User: The target is the Impact N-terminal domain-containing protein from Emiliania huxleyi.

Target sequence: DAGSIEHGSELHDSGSTFQAHLCGIASADAALAALSAVHRDSRVRHAACVPWAYRVVEGGSGVVKRGCDDGGEAGAASRLAELLETAGAANVLVAVSRRVDGPMLGGRRFNHFLNCARELLEQCGY

Starting nanobody, numbered sequentially like the target: QVQLQESGGGLVQAGGSLRLSCAASGSISYIYLSGWYRQAPGKQREFVAISAGELTSYAGSVKGRFTISRDNAKNTVYLQMNSLEPEDTAVYYCNVFTSSGFYWGQGTQVTVSA

Here is the predicted structure of the unmutated complex.
């Protein structure tokens, strides 16, 4: 089962708002429940895109399971997955919502996705 | 608004296969979650399958026989149903969750004869 959703600080750039959302999860099976809760959350449900990644080390076996999705933002999934891997973050799903209300941001949008996710991971002890 | 159109239902003998399609049209940005549910006569609607990205989950009664998938270019969600049993007889409904809300299709009948 998924834990409660933690929400990071909003980051604003050129009319877009980025915000990370994080759930502790004990298994890969819980990731889908966590994603359902995240997408239904009032802070997220109307976002233009919601890329996400998870990484789980399952108890007993030590097996690492991971997954990610661009959530409508091409290229974001692999970057978030790499962030979790590099940080050694375990038993967590992180998503970053983007509410778009401005021009295209080019490559700097990935900095925003990653910075929002990194900050919330650190705040939550990951 | 998003409209969903299911297709692919029909009559099939036990052991057979069907592939259901759910085409989404209208003002679609991105399908975050998609699922299939079914309702047999006199029963409550029950969960069959759900997906988010590459993650999938299935009801125990269909696991190993049914596969949910999607084609993002066509905004279409699929349910591949193999090794069908008479107990799979039901109206099958698709459901999607997008930034504008969640939506249900009108349903497609699947009938599995012994």
């Amino acid at each position: 089962d998924a834990g409660s959703i933690e929400h990071g600080s909003e980051l604003h750039d050129s009319g877009s708002t980025f915000q990370a959302h994080l759930c502790g999860i004990a298994s890969a099976d819980a990731a889908l429940a966590a994603l359902s809760a995240v997408h239904r959350d009032s802070r997220v449900r109307h976002a233009a895109c919601v890329p996400w990644a998870y990484r789980v080390v399952e108890g007993g076996s030590g097996v690492v399971k991971r997954g990610c999705d661009d959530g409508g933002e091409a290229g974001a999934a692999s970057r978030l997955a790499e962030l979790l891997e590099t940080a050694g973050a375990a038993n967590v799903l992180v998503a970053v919502s983007r509410r778009v209300d401005g021009p295209m941001l080019g490559g700097r949008r990935f900095n925003h996705f990653l910075n929002c996710a990194r900050e919330l991971l650190e705040q939550c002890g990951y | 608004q998003v409209q969903l159109q299911e297709s692919g239902g029909g009559l099939v003998q036990a052991g057979g296969s069907l592939r259901l399609s759910c085409a989404a049209s209208g003002s679609i940005s991105y399908i975050y979650l998609s699922g299939w549910y079914r309702q047999a006569p006199g029963k409550q609607r029950e969960f069959v399958a759900i997906s988010a990205g590459e993650l999938t989950s299935y009801a125990g009664s269909v696991k190993g026989r049914f596969t949910i998938s999607r084609d993002n270019a066509k905004n279409t969600v699929y349910l591949q149903m193999n090794s069908l049993e008479p107990e799979d007889t039901a109206v099958y409904y698709c459901n999607v969750f997008t930034s504008s809300g969640f939506y249900w299709g009108q349903g497609t009948q699947v009938t599995v004869s012994a």

Expert: Every structure and binding outcome here comes from computation rather than experiment.

User: Does L55M strengthen or weaken the complex with the target?

Expert: It is predicted to weaken it greatly. Binder L55, in CDR2, rests against the target's helical A31 and L32 and strand residues W52 and Y54. With methionine, no reliable binding arrangement emerges. This hydrophobic patch probably suits compact, branched leucine better than a longer, more flexible chain.

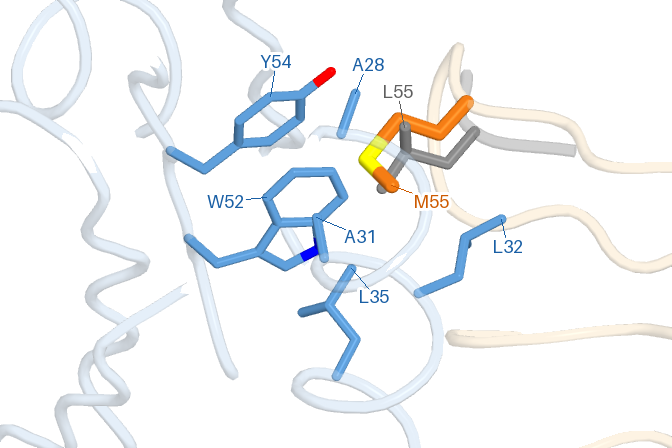
L55M beside target A31, L32, W52 and Y54, with the old side chain gray, the new one orange and target residues blue. Throughout, dashed lines are the polar contacts of just the one model drawn; the text counts only contacts that most of the models share.

User: What is the net effect on binding of Y32S+L33F+S57F+F97W?

Expert: A large predicted loss, with no dependable placement on the target. In the starting design, binder Y32 and L33 in CDR1 and F97 in CDR3 all lean on target H39, while S57 only grazes target L32. Removing one ring and enlarging two other side chains around H39 could spoil the fit, but no single replacement can be blamed.

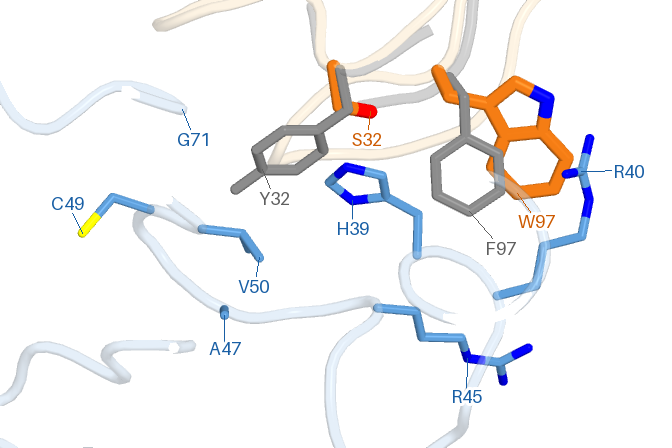
Y32S and F97W overlaid on the earlier pose, near target H39, R45 and V50.

User: What's the effect of S99V?

Expert: Negative, by prediction. Binder S99, in CDR3, brushes the target loop at R45, H46 and A47. Valine adds only a faint touch of A48, so the contacts don't explain the decline.

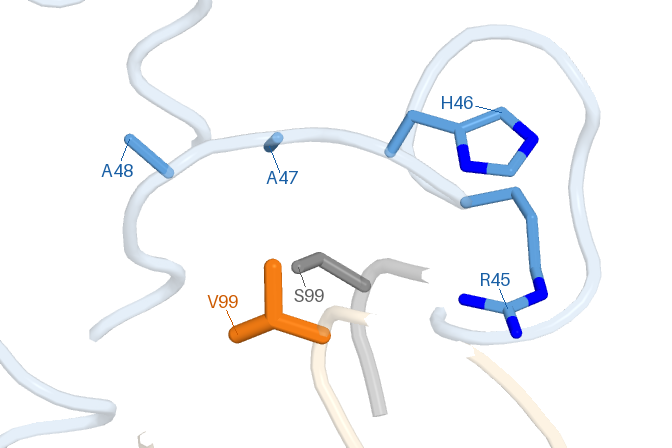
S99V beside target R45, H46, A47 and A48.

User: Does Y30R+G53S+Y58S+S99R strengthen or weaken the complex?

Expert: It weakens the modelled complex severely, leaving its geometry uncertain. Binder Y30, in CDR1, normally hydrogen-bonds to target D69 and lies against G71 and G72, whose lack of side chains lets a flat ring approach closely. Binder G53 and S99 make only light contact, and Y58 nothing steady. Losing the Y30 ring is a plausible cause, though it isn't isolated.

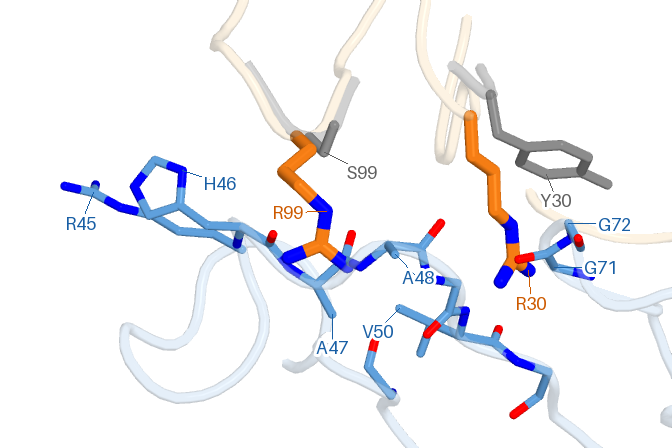
S99R and Y30R overlaid on the earlier pose, near target R45, H46, G71 and G72.

User: What does S99T do to binding overall?

Expert: It brings a large predicted loss. Serine's light contact with the target's R45 to A47 loop gives way to no trustworthy pose at all, although threonine keeps the hydroxyl. Threonine and valine both branch at the beta carbon, which may constrain the CDR3 backbone unfavorably.

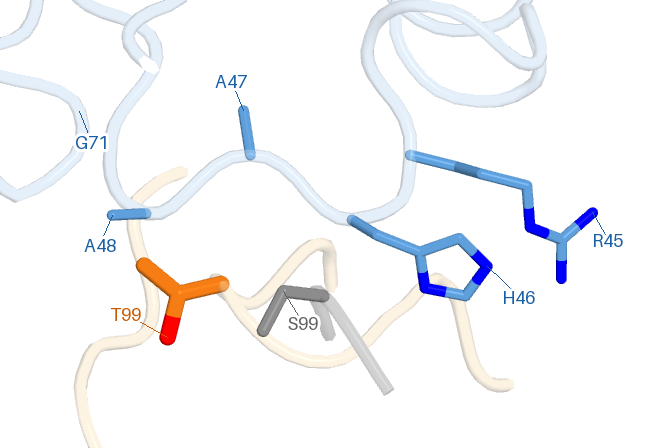
S99T beside target R45, H46, A47 and A48.

User: And the effect of T56A?

Expert: Positive, in the prediction, so this variant becomes the current lead. Binder position 56 just grazes target L32 before and after, so the contacts offer no explanation. A smaller residue might help CDR2 seat the neighboring L55.

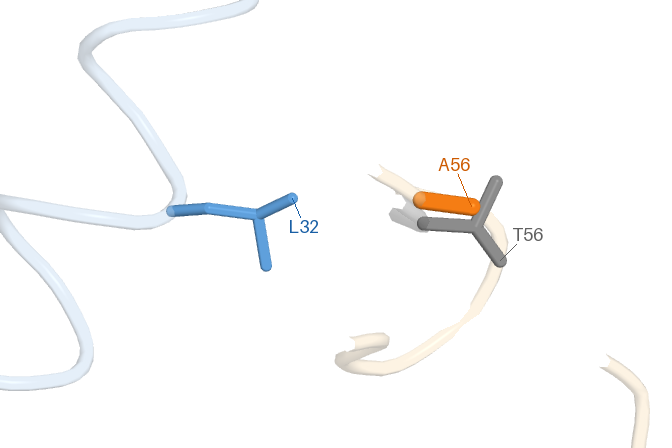
T56A beside target L32.

User: Does Y30I+A52V+F97E+G101D strengthen or weaken the current lead's complex?

Expert: It is expected to weaken it sharply, and no convincing pose remains. In the current lead, binder Y30 hydrogen-bonds to target D69, and F97 packs against H39, R40 and R45, while A52 and G101 are marginal contacts. Isoleucine cannot make that hydrogen bond, and glutamate, though attracted to arginines, lacks phenylalanine's broad face. Either could contribute.

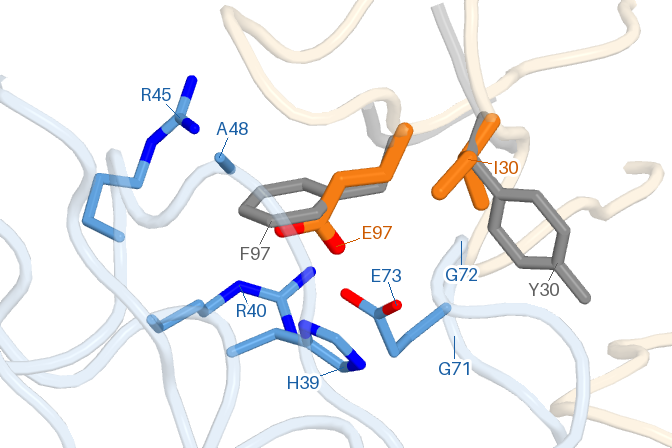
F97E and Y30I overlaid on the earlier pose, near target H39, R40, R45 and G71.

User: What is the net effect of S100R?

Expert: Essentially none is predicted, and the current lead stays. Binder S100, in CDR3, skims target R45, while arginine makes no lasting contact. It may point into solvent, avoiding the like charge.

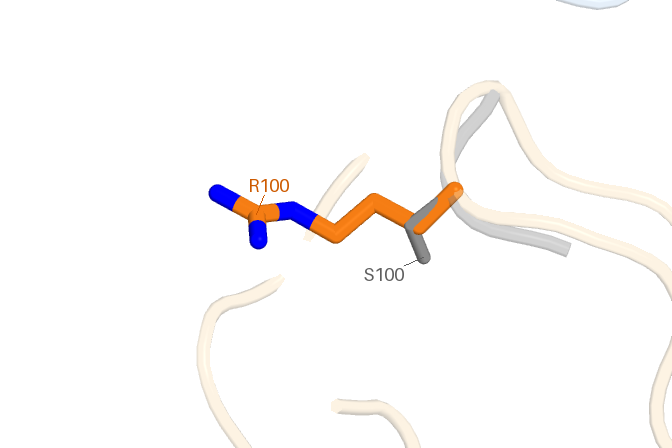
S100R, with no target residue close enough to draw.

User: How does Y30N+Y32H+L33Y+T98E affect binding?

Expert: Negatively, and heavily so in the prediction, which finds no reliable pose. The replacements alter binder Y30 at target D69, Y32 against H39, V50 and G71, and L33 against S36 and H39. They also change T98, whose backbone hydrogen-bonds to target R45. Reshaping so much of CDR1 may disrupt its packing, but the individual effects can't be separated.

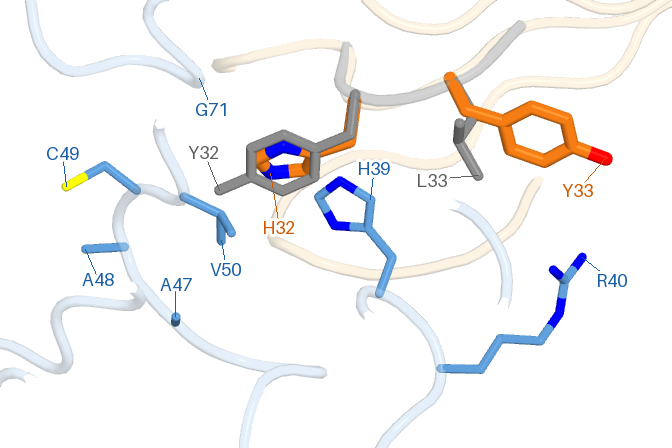
Y32H and L33Y overlaid on the earlier pose, near target H39, A47, A48 and V50.

User: Does S99D strengthen or weaken the complex?

Expert: Neither, according to the prediction, so it isn't kept. Aspartate brushes target H46, A47 and A48 and forms no salt bridge with R45. Elsewhere, binder L33 picks up target L35, while binder L55 loses target A31. Aspartate has no beta branch, which fits the idea that branching is what troubles position 99.

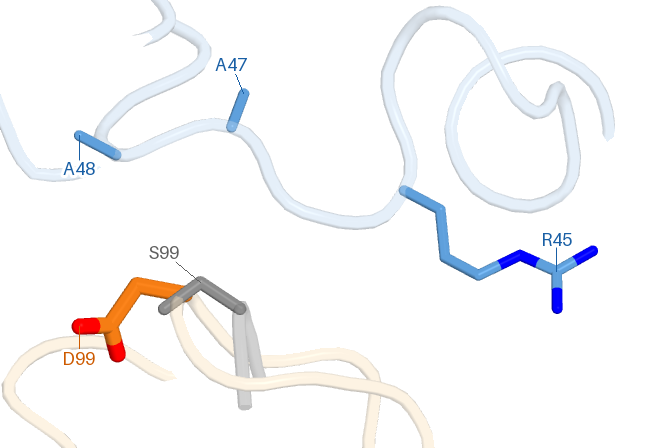
S99D beside target R45, A47 and A48.

User: What is the net effect of Y32F?

Expert: A predicted gain, making this the current lead, with T56A retained. The binder's tyrosine hydrogen-bonds to the backbone of target A47 and A48. Phenylalanine gives up those bonds but keeps the packing against H39, V50 and G71. The ring seems to be what counts, and the hydroxyl's bonds may not repay the cost of stripping away its water.

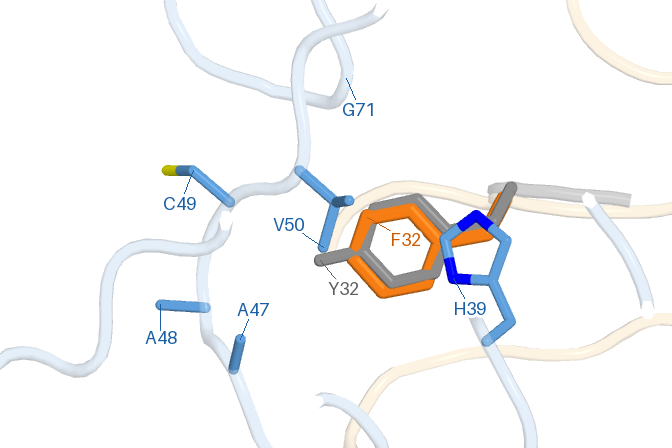
Y32F among target H39, A47, A48, V50 and G71.

User: What's the effect of Y30P+L33V+L55V+F97E?

Expert: Negative, by a wide computed margin, with no credible pose. Four binder contacts change together: Y30 with target D69, G71 and G72, L33 with S36 and H39, L55 with the patch around W52, and F97 with H39 and R45. Each new side chain is smaller, so lost packing is a likely cause, though each one's share is unknown.

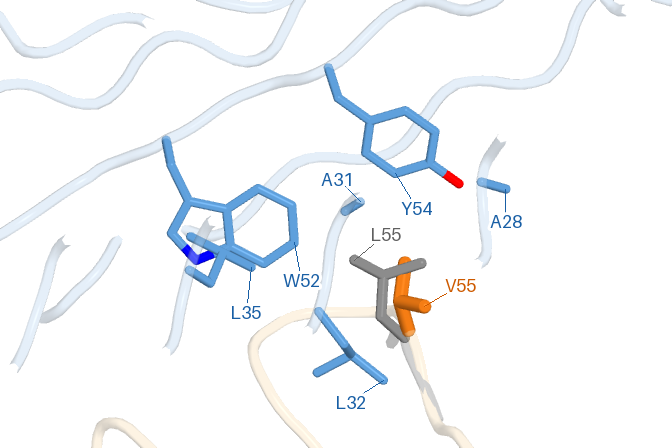
L55V overlaid on the earlier pose, near target A31, L32, W52 and Y54.

User: Does G101D strengthen or weaken the complex?

Expert: It does neither in the model, and the current lead stands. Binder G101 skims target R45, while aspartate finds no steady partner. Hydrogen bonds to target R45 and H46 shift from binder T98 and S99 to S100, apparently an even trade within CDR3. This suggests G101D was not the main problem in the earlier combination containing it.

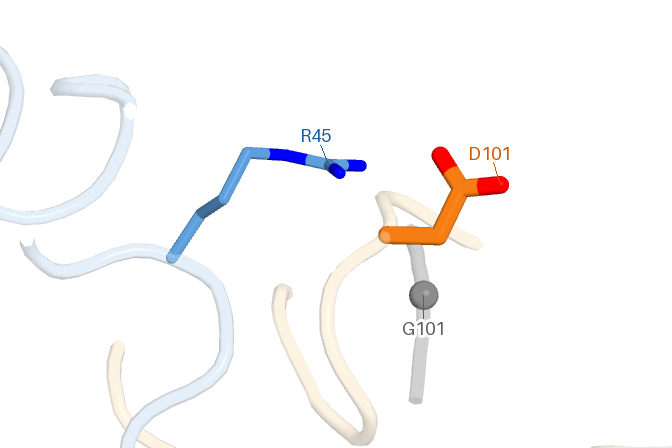
G101D beside target R45.

User: What is the net effect of F32H?

Expert: Predicted binding stays about level, so F32 remains. Histidine packs against the same target residues, H39, V50 and G71. Binder F97 gains packing with target R40, and S99 gains packing with H46 but loses a backbone hydrogen bond to R45. Position 32 appears to accept either flat ring, so histidine alone probably doesn't explain the earlier result with Y32H.

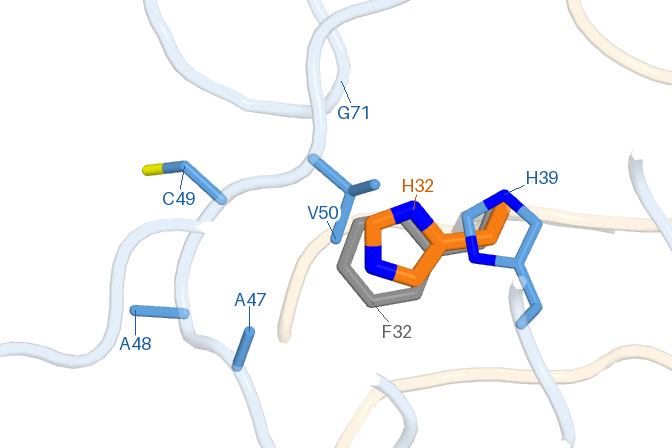
F32H among target H39, V50 and G71.

User: And Y30E+F32L+I50W+F97A?

Expert: Negative, with a steep predicted drop and no well-defined complex. The binder loses three rings: Y30 by target D69, F32 against H39 and V50, and F97 against H39 and R45. Glutamate could also repel D69, and tryptophan adds bulk where binder I50 lightly meets target L32. Any of these might contribute.

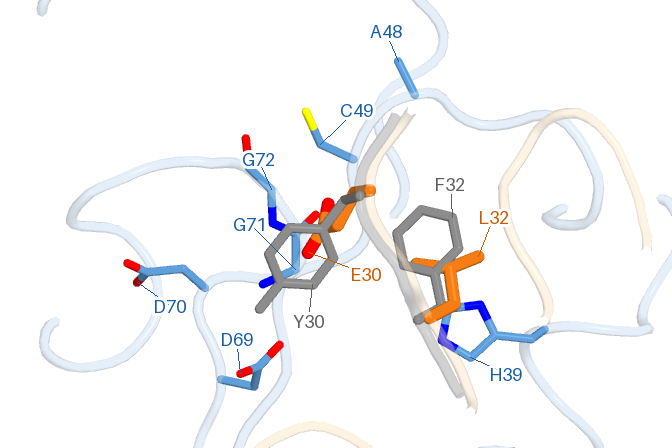
F32L and Y30E overlaid on the earlier pose, near target H39, D69, G71 and G72.

User: Does S100T strengthen or weaken the complex?

Expert: Neither is predicted, and it isn't carried forward. Serine's faint contact with target R45 disappears, as do the backbone hydrogen bonds from binder T98 and S99 to R45, while binder F102 gains packing against target R40. Together with S100R, this suggests that the side chain at 100 contributes little.

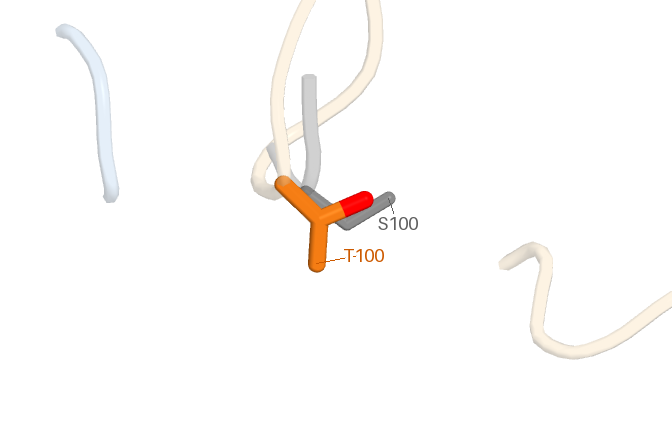
S100T, with no target residue close enough to draw.

User: What is the net effect of S34A+S57E+S100A+F102D?

Expert: A predicted gain, and all four replacements enter the current lead. In CDR3, binder F102 only skimmed target R45, whereas D102 forms a salt bridge with R40. In CDR2, E57 packs against target L32 more fully than serine did, although it sits near the like charge of D29. Binder position 34 still has no steady contact, and 100 still grazes R45. Binder F97 also gains packing with R40, while S99 loses its backbone hydrogen bond to R45. The salt bridge is an appealing explanation, but no variant isolates it.

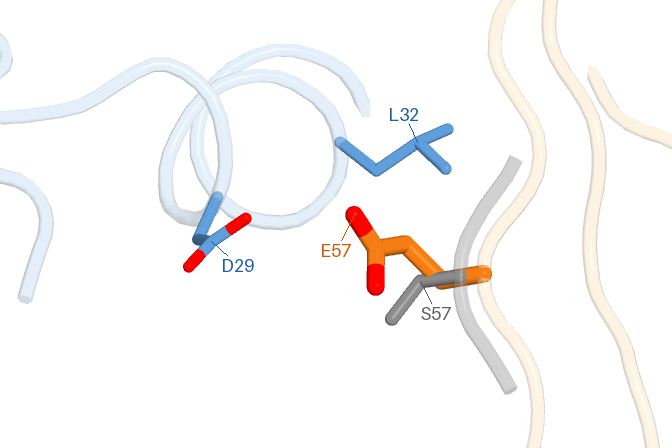
S57E beside target D29 and L32.

User: Which design is best overall?

Expert: The one carrying Y32F+S34A+T56A+S57E+S100A+F102D. It is predicted to bind far better than the starting nanobody, with a confidently modelled interface.

Final sequence: QVQLQESGGGLVQAGGSLRLSCAASGSISYIFLAGWYRQAPGKQREFVAISAGELAEYAGSVKGRFTISRDNAKNTVYLQMNSLEPEDTAVYYCNVFTSAGDYWGQGTQVTVSA

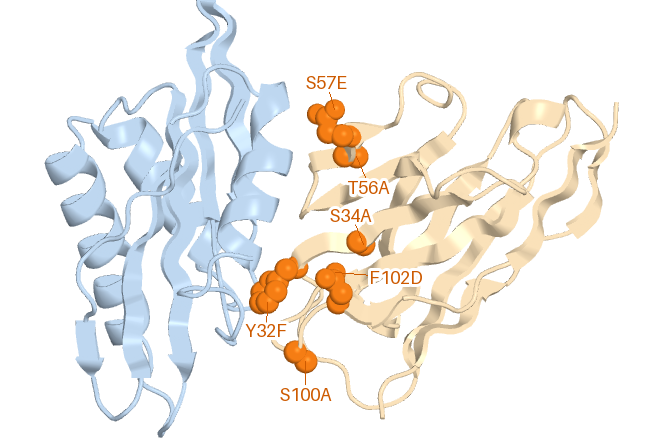
The whole final complex, with the target pale blue, the binder pale orange and side chains that differ from the start as orange spheres.

User: What does this target want from a binder?

Expert: The predictions favor close packing around target H39, supplied by binder F32, L33 and F97. Position 32 suits a flat ring without tyrosine's hydroxyl, with phenylalanine and histidine faring alike. Leucine is favored at binder 55 for the patch of target A31, L32, W52 and Y54, with I50 also meeting L32. Binder Y30 provides a hydrogen bond to target D69 and a ring against G71 and G72. The case for keeping Y30, L33 and F97 rests on their contacts and on combined replacements only.

At the binder's edges, the predictions favor alanine over threonine at 56 and, more tentatively, an acidic residue at 102 facing target R40. Positions 100 and 101 tolerate the replacements tried. They argue against methionine at 55, beta-branched residues at 99, and replacing several of the main packing residues at once.